The target was probable prefoldin subunit 2 from Schizosaccharomyces pombe.

Target sequence: MAEQPSRQQILQTQYNSYKSRLQQIAQKIVDLETDADEHKLVMDTLNSMDNNRRCFRMIHGVLVERTVGTVVPILKTTQEGIQTAMNGLLDQYKQLEAEFQKFQKDNKIQVVRQ

Starting minibinder sequence: SRDAVIIVHVRASTEAEALRLAYERSAEAMKHVNAPDKDELIEGLRRKARGEESPNYAVSAVALEDDGRWLVIIHMIRRRHQ

All structures and effects on binding below were computed, not measured, and are best read as plausible guesses.

## Candidate 1

Changing binder Val62 to Lys, in the second strand, was predicted to strengthen binding greatly. Valine had rested against Leu41 of the target helix, whereas lysine lay against target Thr45 and hydrogen-bonded to it. Binder Leu64 and Asp66 also gained contacts along that helix, so the longer, polar side chain may have helped seat the whole strand. The change was carried forward.

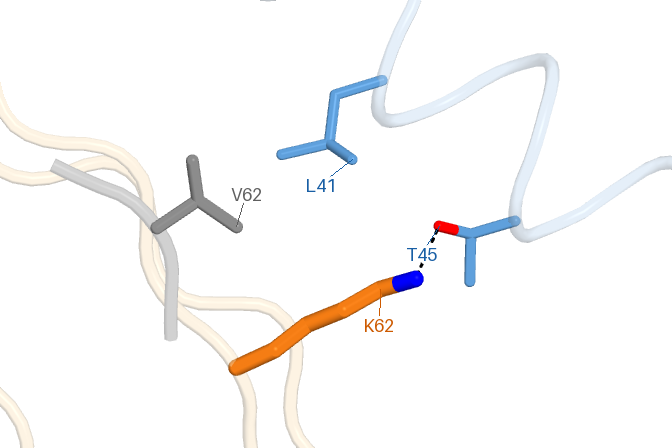
Val62 to Lys, with the old binder overlaid on the new pose, the old side chain gray, the new one orange, and target Leu41 and Thr45 blue. Each close-up shows one of several predicted models, with close polar atoms joined by dashes; the text follows the consensus of the predictions, so the two can differ.

## Candidate 2

Binder Ser1 to Gly, at the N terminus, and Glu40 to Leu, in the second helix, together left predicted binding about the same. Neither position held a steady contact with the target before or after. Neither change was kept.

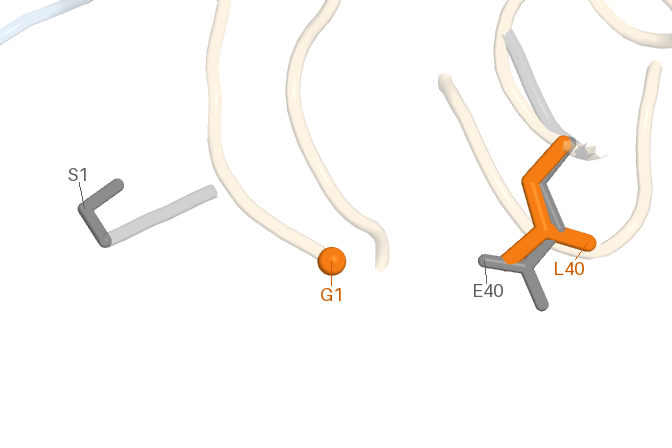
Ser1 to Gly and Glu40 to Leu in an overlay, with no target residue near enough to draw.

## Candidate 3

Binder Val5 to Pro, in the first strand, combined with Leu64 to Gly, in the second, was predicted to weaken binding severely. The Val5 backbone had hydrogen-bonded to Arg54 and Phe56 of a target strand. Proline, which has no amide hydrogen, kept only the bond to Phe56. Leu64 had covered target Asp37, Glu38 and Leu41, while glycine merely grazed Leu41. Either loss could have mattered, and both changes were dropped.

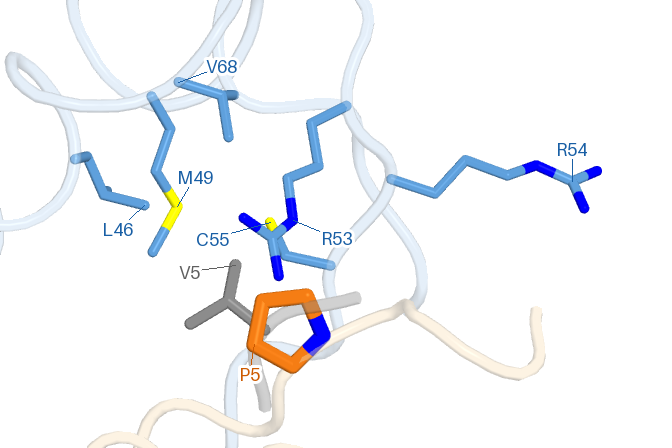
Val5 to Pro among target Leu46, Met49, Arg53, Arg54, Cys55 and Val68.

## Candidate 4

Predicted binding hardly moved when binder Ile6, in the first strand, was changed to Leu. Both side chains leaned on target Phe56, suggesting that either hydrophobic shape suited the ring. Ile6 stayed.

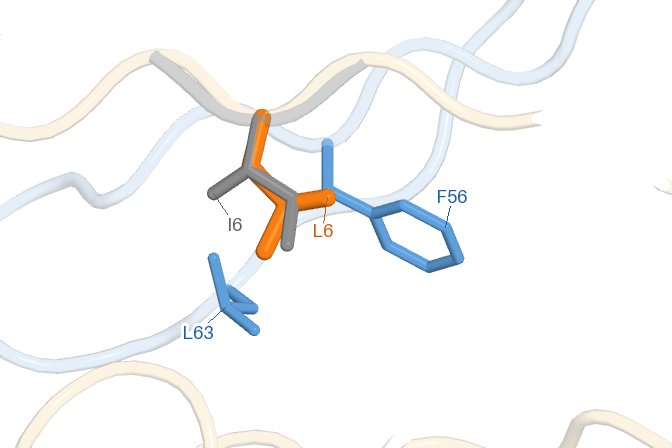
Ile6 to Leu beside target Phe56 and Leu63.

## Candidate 5

Two neighbouring binder changes, Val5 to Ile and Ile6 to Gly, were together predicted to weaken binding. Ile5 preserved the backbone pairing and still met target Leu46 and Met49, but no longer Cys55. Gly6 scarcely reached target Phe56. Uncovering that ring and making the strand more flexible was a plausible cause, although the changes were not separated. Both were discarded.

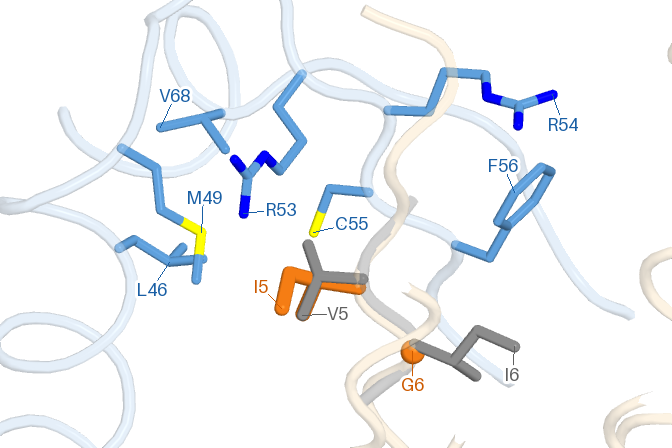
Val5 to Ile and Ile6 to Gly, with target residues including Leu46, Met49, Cys55 and Phe56.

## Candidate 6

This candidate paired binder Ala29 to Tyr, in the first helix, with Leu71 to Lys, in the third strand, and was predicted to weaken binding sharply. Tyrosine touched target Met58 and Leu63, as alanine had. Lysine kept leucine's contacts with target Glu38 and Val42 and added a salt bridge to Glu38, but binder His9 and Arg69 lost their own bonds to that glutamate. A charge beside hydrophobic Val42, or the bulk of tyrosine, may have been costly. The pair was set aside.

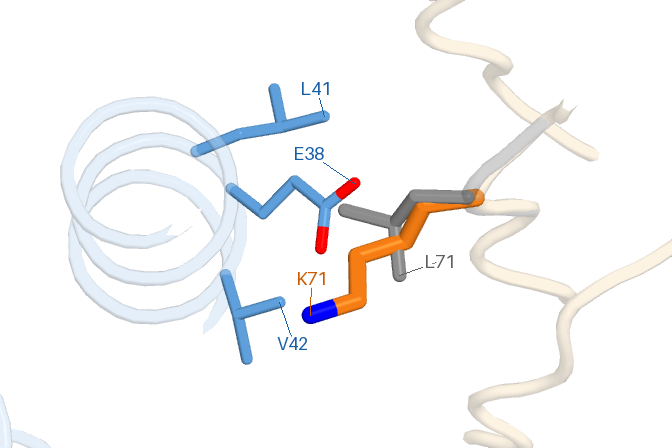
Leu71 to Lys facing target Glu38, Leu41 and Val42.

## Candidate 7

Binding was predicted to weaken with binder His9 to Lys and Leu71 to Asn.

Position 9, in the first strand, lost its hydrogen bond to target Glu38 and found no steady partner. Asn71 hydrogen-bonded to Glu38 but gave up leucine's packing against it and target Val42. As with lysine, a polar group at position 71 may have been a poor substitute for hydrophobic contact, though the loss at position 9 could also have contributed. The best design so far still carried only Val62 to Lys.

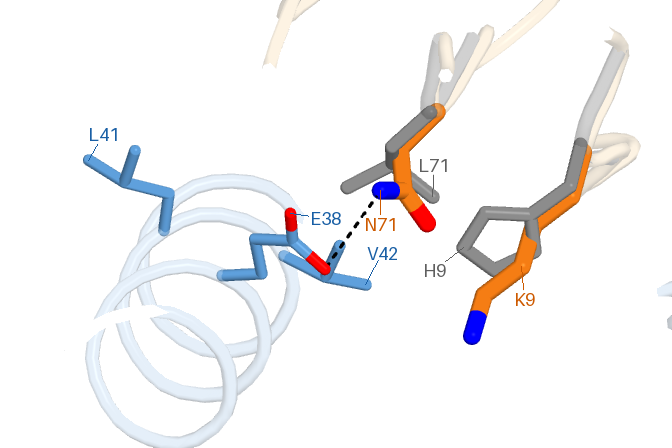
Leu71 to Asn and His9 to Lys near target Glu38, Leu41 and Val42.

## Candidate 8

Binder Asp66 to Arg, in the second strand, and His75 to Asp, in the third, were jointly predicted to strengthen binding slightly. Arginine retained the contact with target Thr34, adding a hydrogen bond to it and a salt bridge to target Asp31. His75 had only brushed target Thr45 and Met49, whereas Asp75 formed a salt bridge with target Arg53. Binder Asp3 lost its own bridge to Arg53, which may have limited the gain. Both changes were carried forward.

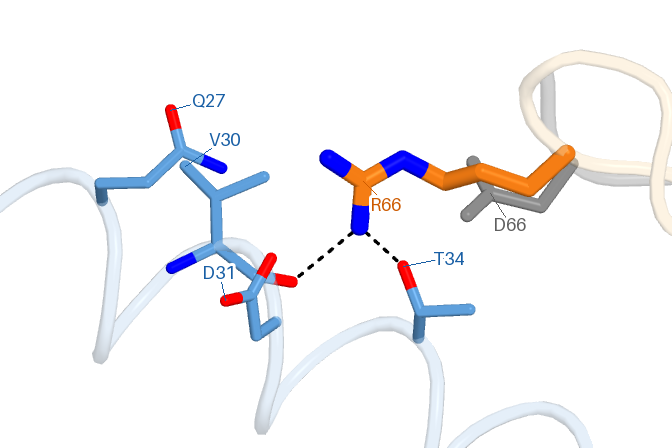
Asp66 to Arg alongside target Gln27, Val30, Asp31 and Thr34.

## Candidate 9

Asn34 to Asp, in a binder loop, made no appreciable difference to predicted binding. Both residues had only glancing contact with target Glu65, probably too little for the new charge to matter. Asn34 was retained.

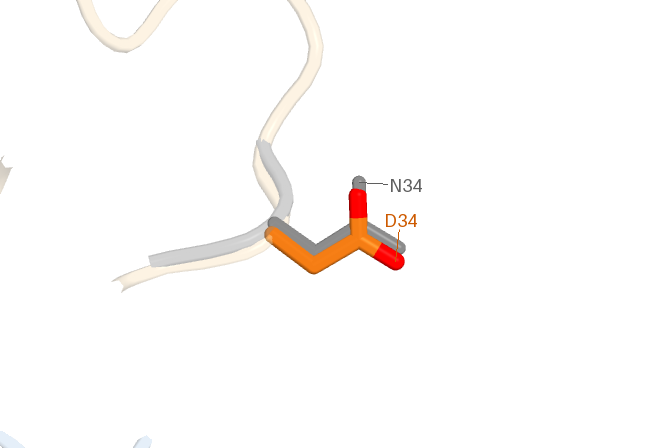
Asn34 to Asp, with no target residue close enough to be shown.

## Candidate 10

With binder His9 changed to Arg, predicted binding stayed level with the best design so far. The hydrogen bond to target Glu38 became a salt bridge, while binder Arg69 lost its bridge to the same residue. One arginine appeared simply to replace another, and the change was not adopted.

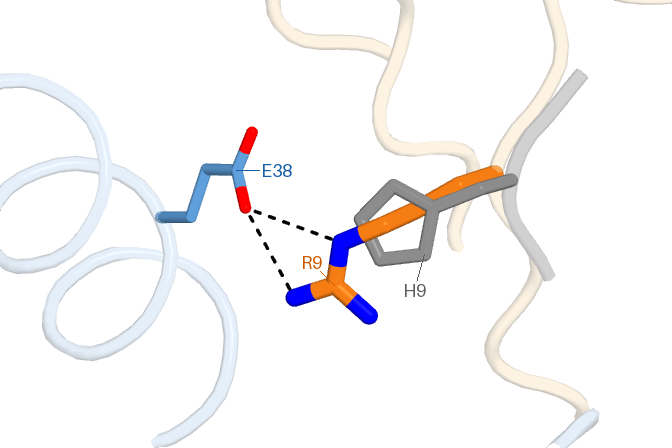
His9 to Arg next to target Glu38.

## Candidate 11

Binder Val5 to Tyr together with Asn34 to His was predicted to weaken binding. Tyrosine kept the backbone pairing, reached target Thr45, Arg53 and Val68, and hydrogen-bonded to the Thr45 backbone, but lost contact with target Met49. His34, like asparagine, only skimmed target Glu65. The ring may have fitted poorly where valine had sat, although the contacts did not establish this. Neither change was kept.

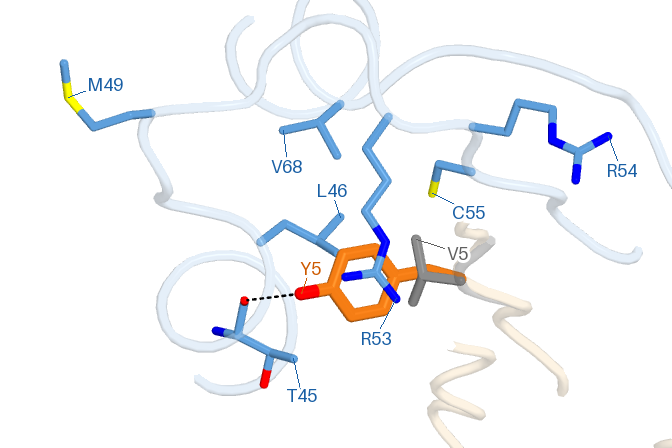
Val5 to Tyr amid target residues including Thr45, Leu46, Met49, Arg53, Cys55 and Val68.

## Candidate 12

Binder Leu64 to Arg was predicted to leave binding essentially unchanged. In the best design so far, leucine lay against target Asp37 and Glu38. Arginine lay against target Leu41 instead and formed no salt bridge with either acid, apparently an even trade. Leu64 remained.

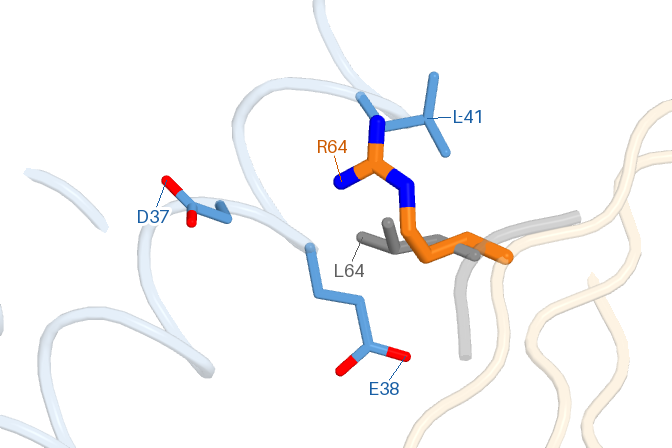
Leu64 to Arg by target Asp37, Glu38 and Leu41.

## Candidate 13

Changing binder Arg66 to His was predicted to strengthen binding. Histidine stayed against target Thr34 but gave up the hydrogen bond to it and the salt bridge to target Asp31, while binder Lys62 gained contact with target Leu41. The compact ring may have let the strand settle better against the helix, though the contacts did not fully explain the gain. The change was kept.

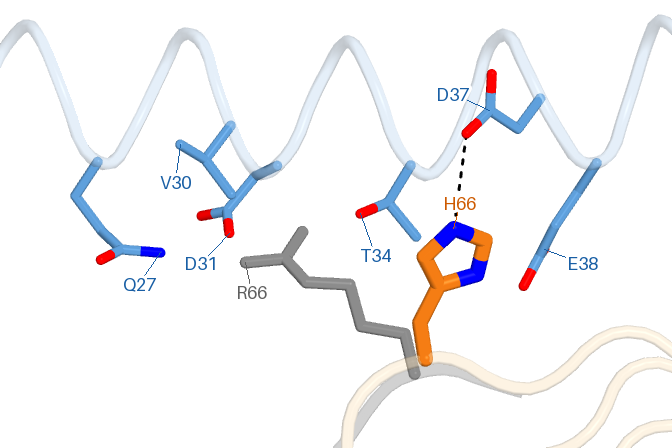
Arg66 to His, with target residues including Asp31, Thr34, Asp37 and Glu38.

## Candidate 14

Ile7 to Gln, in the binder's first strand, had little effect on predicted binding. Glutamine preserved the backbone bonds to target Phe56 and Met58 and the contact with target Val42, and added packing and a hydrogen bond with target Arg57. Binder Leu71 lost contact with Val42, perhaps offsetting these additions. Ile7 was retained.

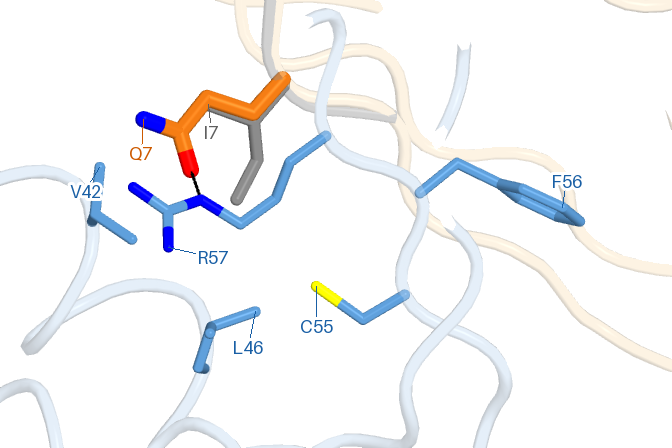
Ile7 to Gln among target Val42, Leu46, Cys55, Phe56 and Arg57.

## Final design

Candidate 13 was the best overall. Its changes from the start, Val62 to Lys, Asp66 to His and His75 to Asp, were together predicted to strengthen binding greatly, and its interface was modelled with confidence.

Final sequence: SRDAVIIVHVRASTEAEALRLAYERSAEAMKHVNAPDKDELIEGLRRKARGEESPNYAVSAKALEHDGRWLVIIDMIRRRHQ

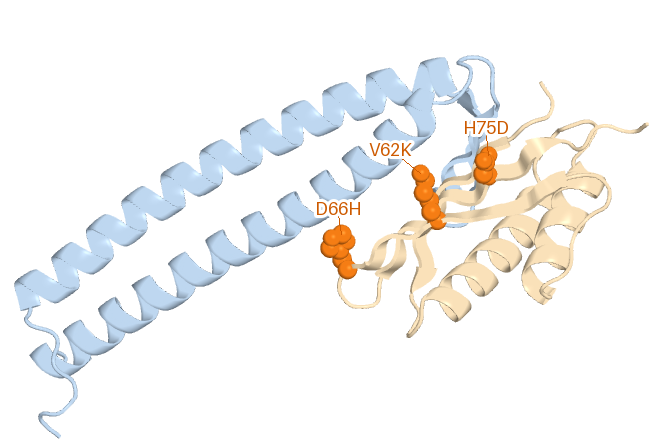
The final complex, with the target pale blue, the binder pale orange, and side chains that differ from the start as orange spheres.

## What this target wants from a binder

The predictions favored a binder strand paired with the backbone of target Arg54, Phe56 and Met58 through binder positions 5 and 7. Compact, hydrophobic valine suited position 5, Ile or Leu served at 6, and Ile or Gln at 7. Binder Ala29, Met30 and Val33 covered the adjoining hydrophobic patch at target Phe56 and Leu63.

Along the target helix, the clearest predicted preferences were binder Lys62 against target Thr45 and binder His66 against target Thr34. Binder Leu71 and Ile73 supplied hydrophobic contact around target Val42. Binder position 64 accepted Leu or Arg, and position 9 accepted His or Arg as a partner for target Glu38. Binder Asp75 complemented target Arg53, although its benefit was never isolated.

The predictions disfavored designs with proline or tyrosine at binder position 5, glycine at 6 or 64, or Lys or Asn at 71. Each came with a second change, such as Ala29 to Tyr or His9 to Lys, that may have shared the blame. Added salt bridges and hydrogen bonds did not reliably strengthen predicted binding, so the safer course appeared to be preserving strand pairing and hydrophobic fit first.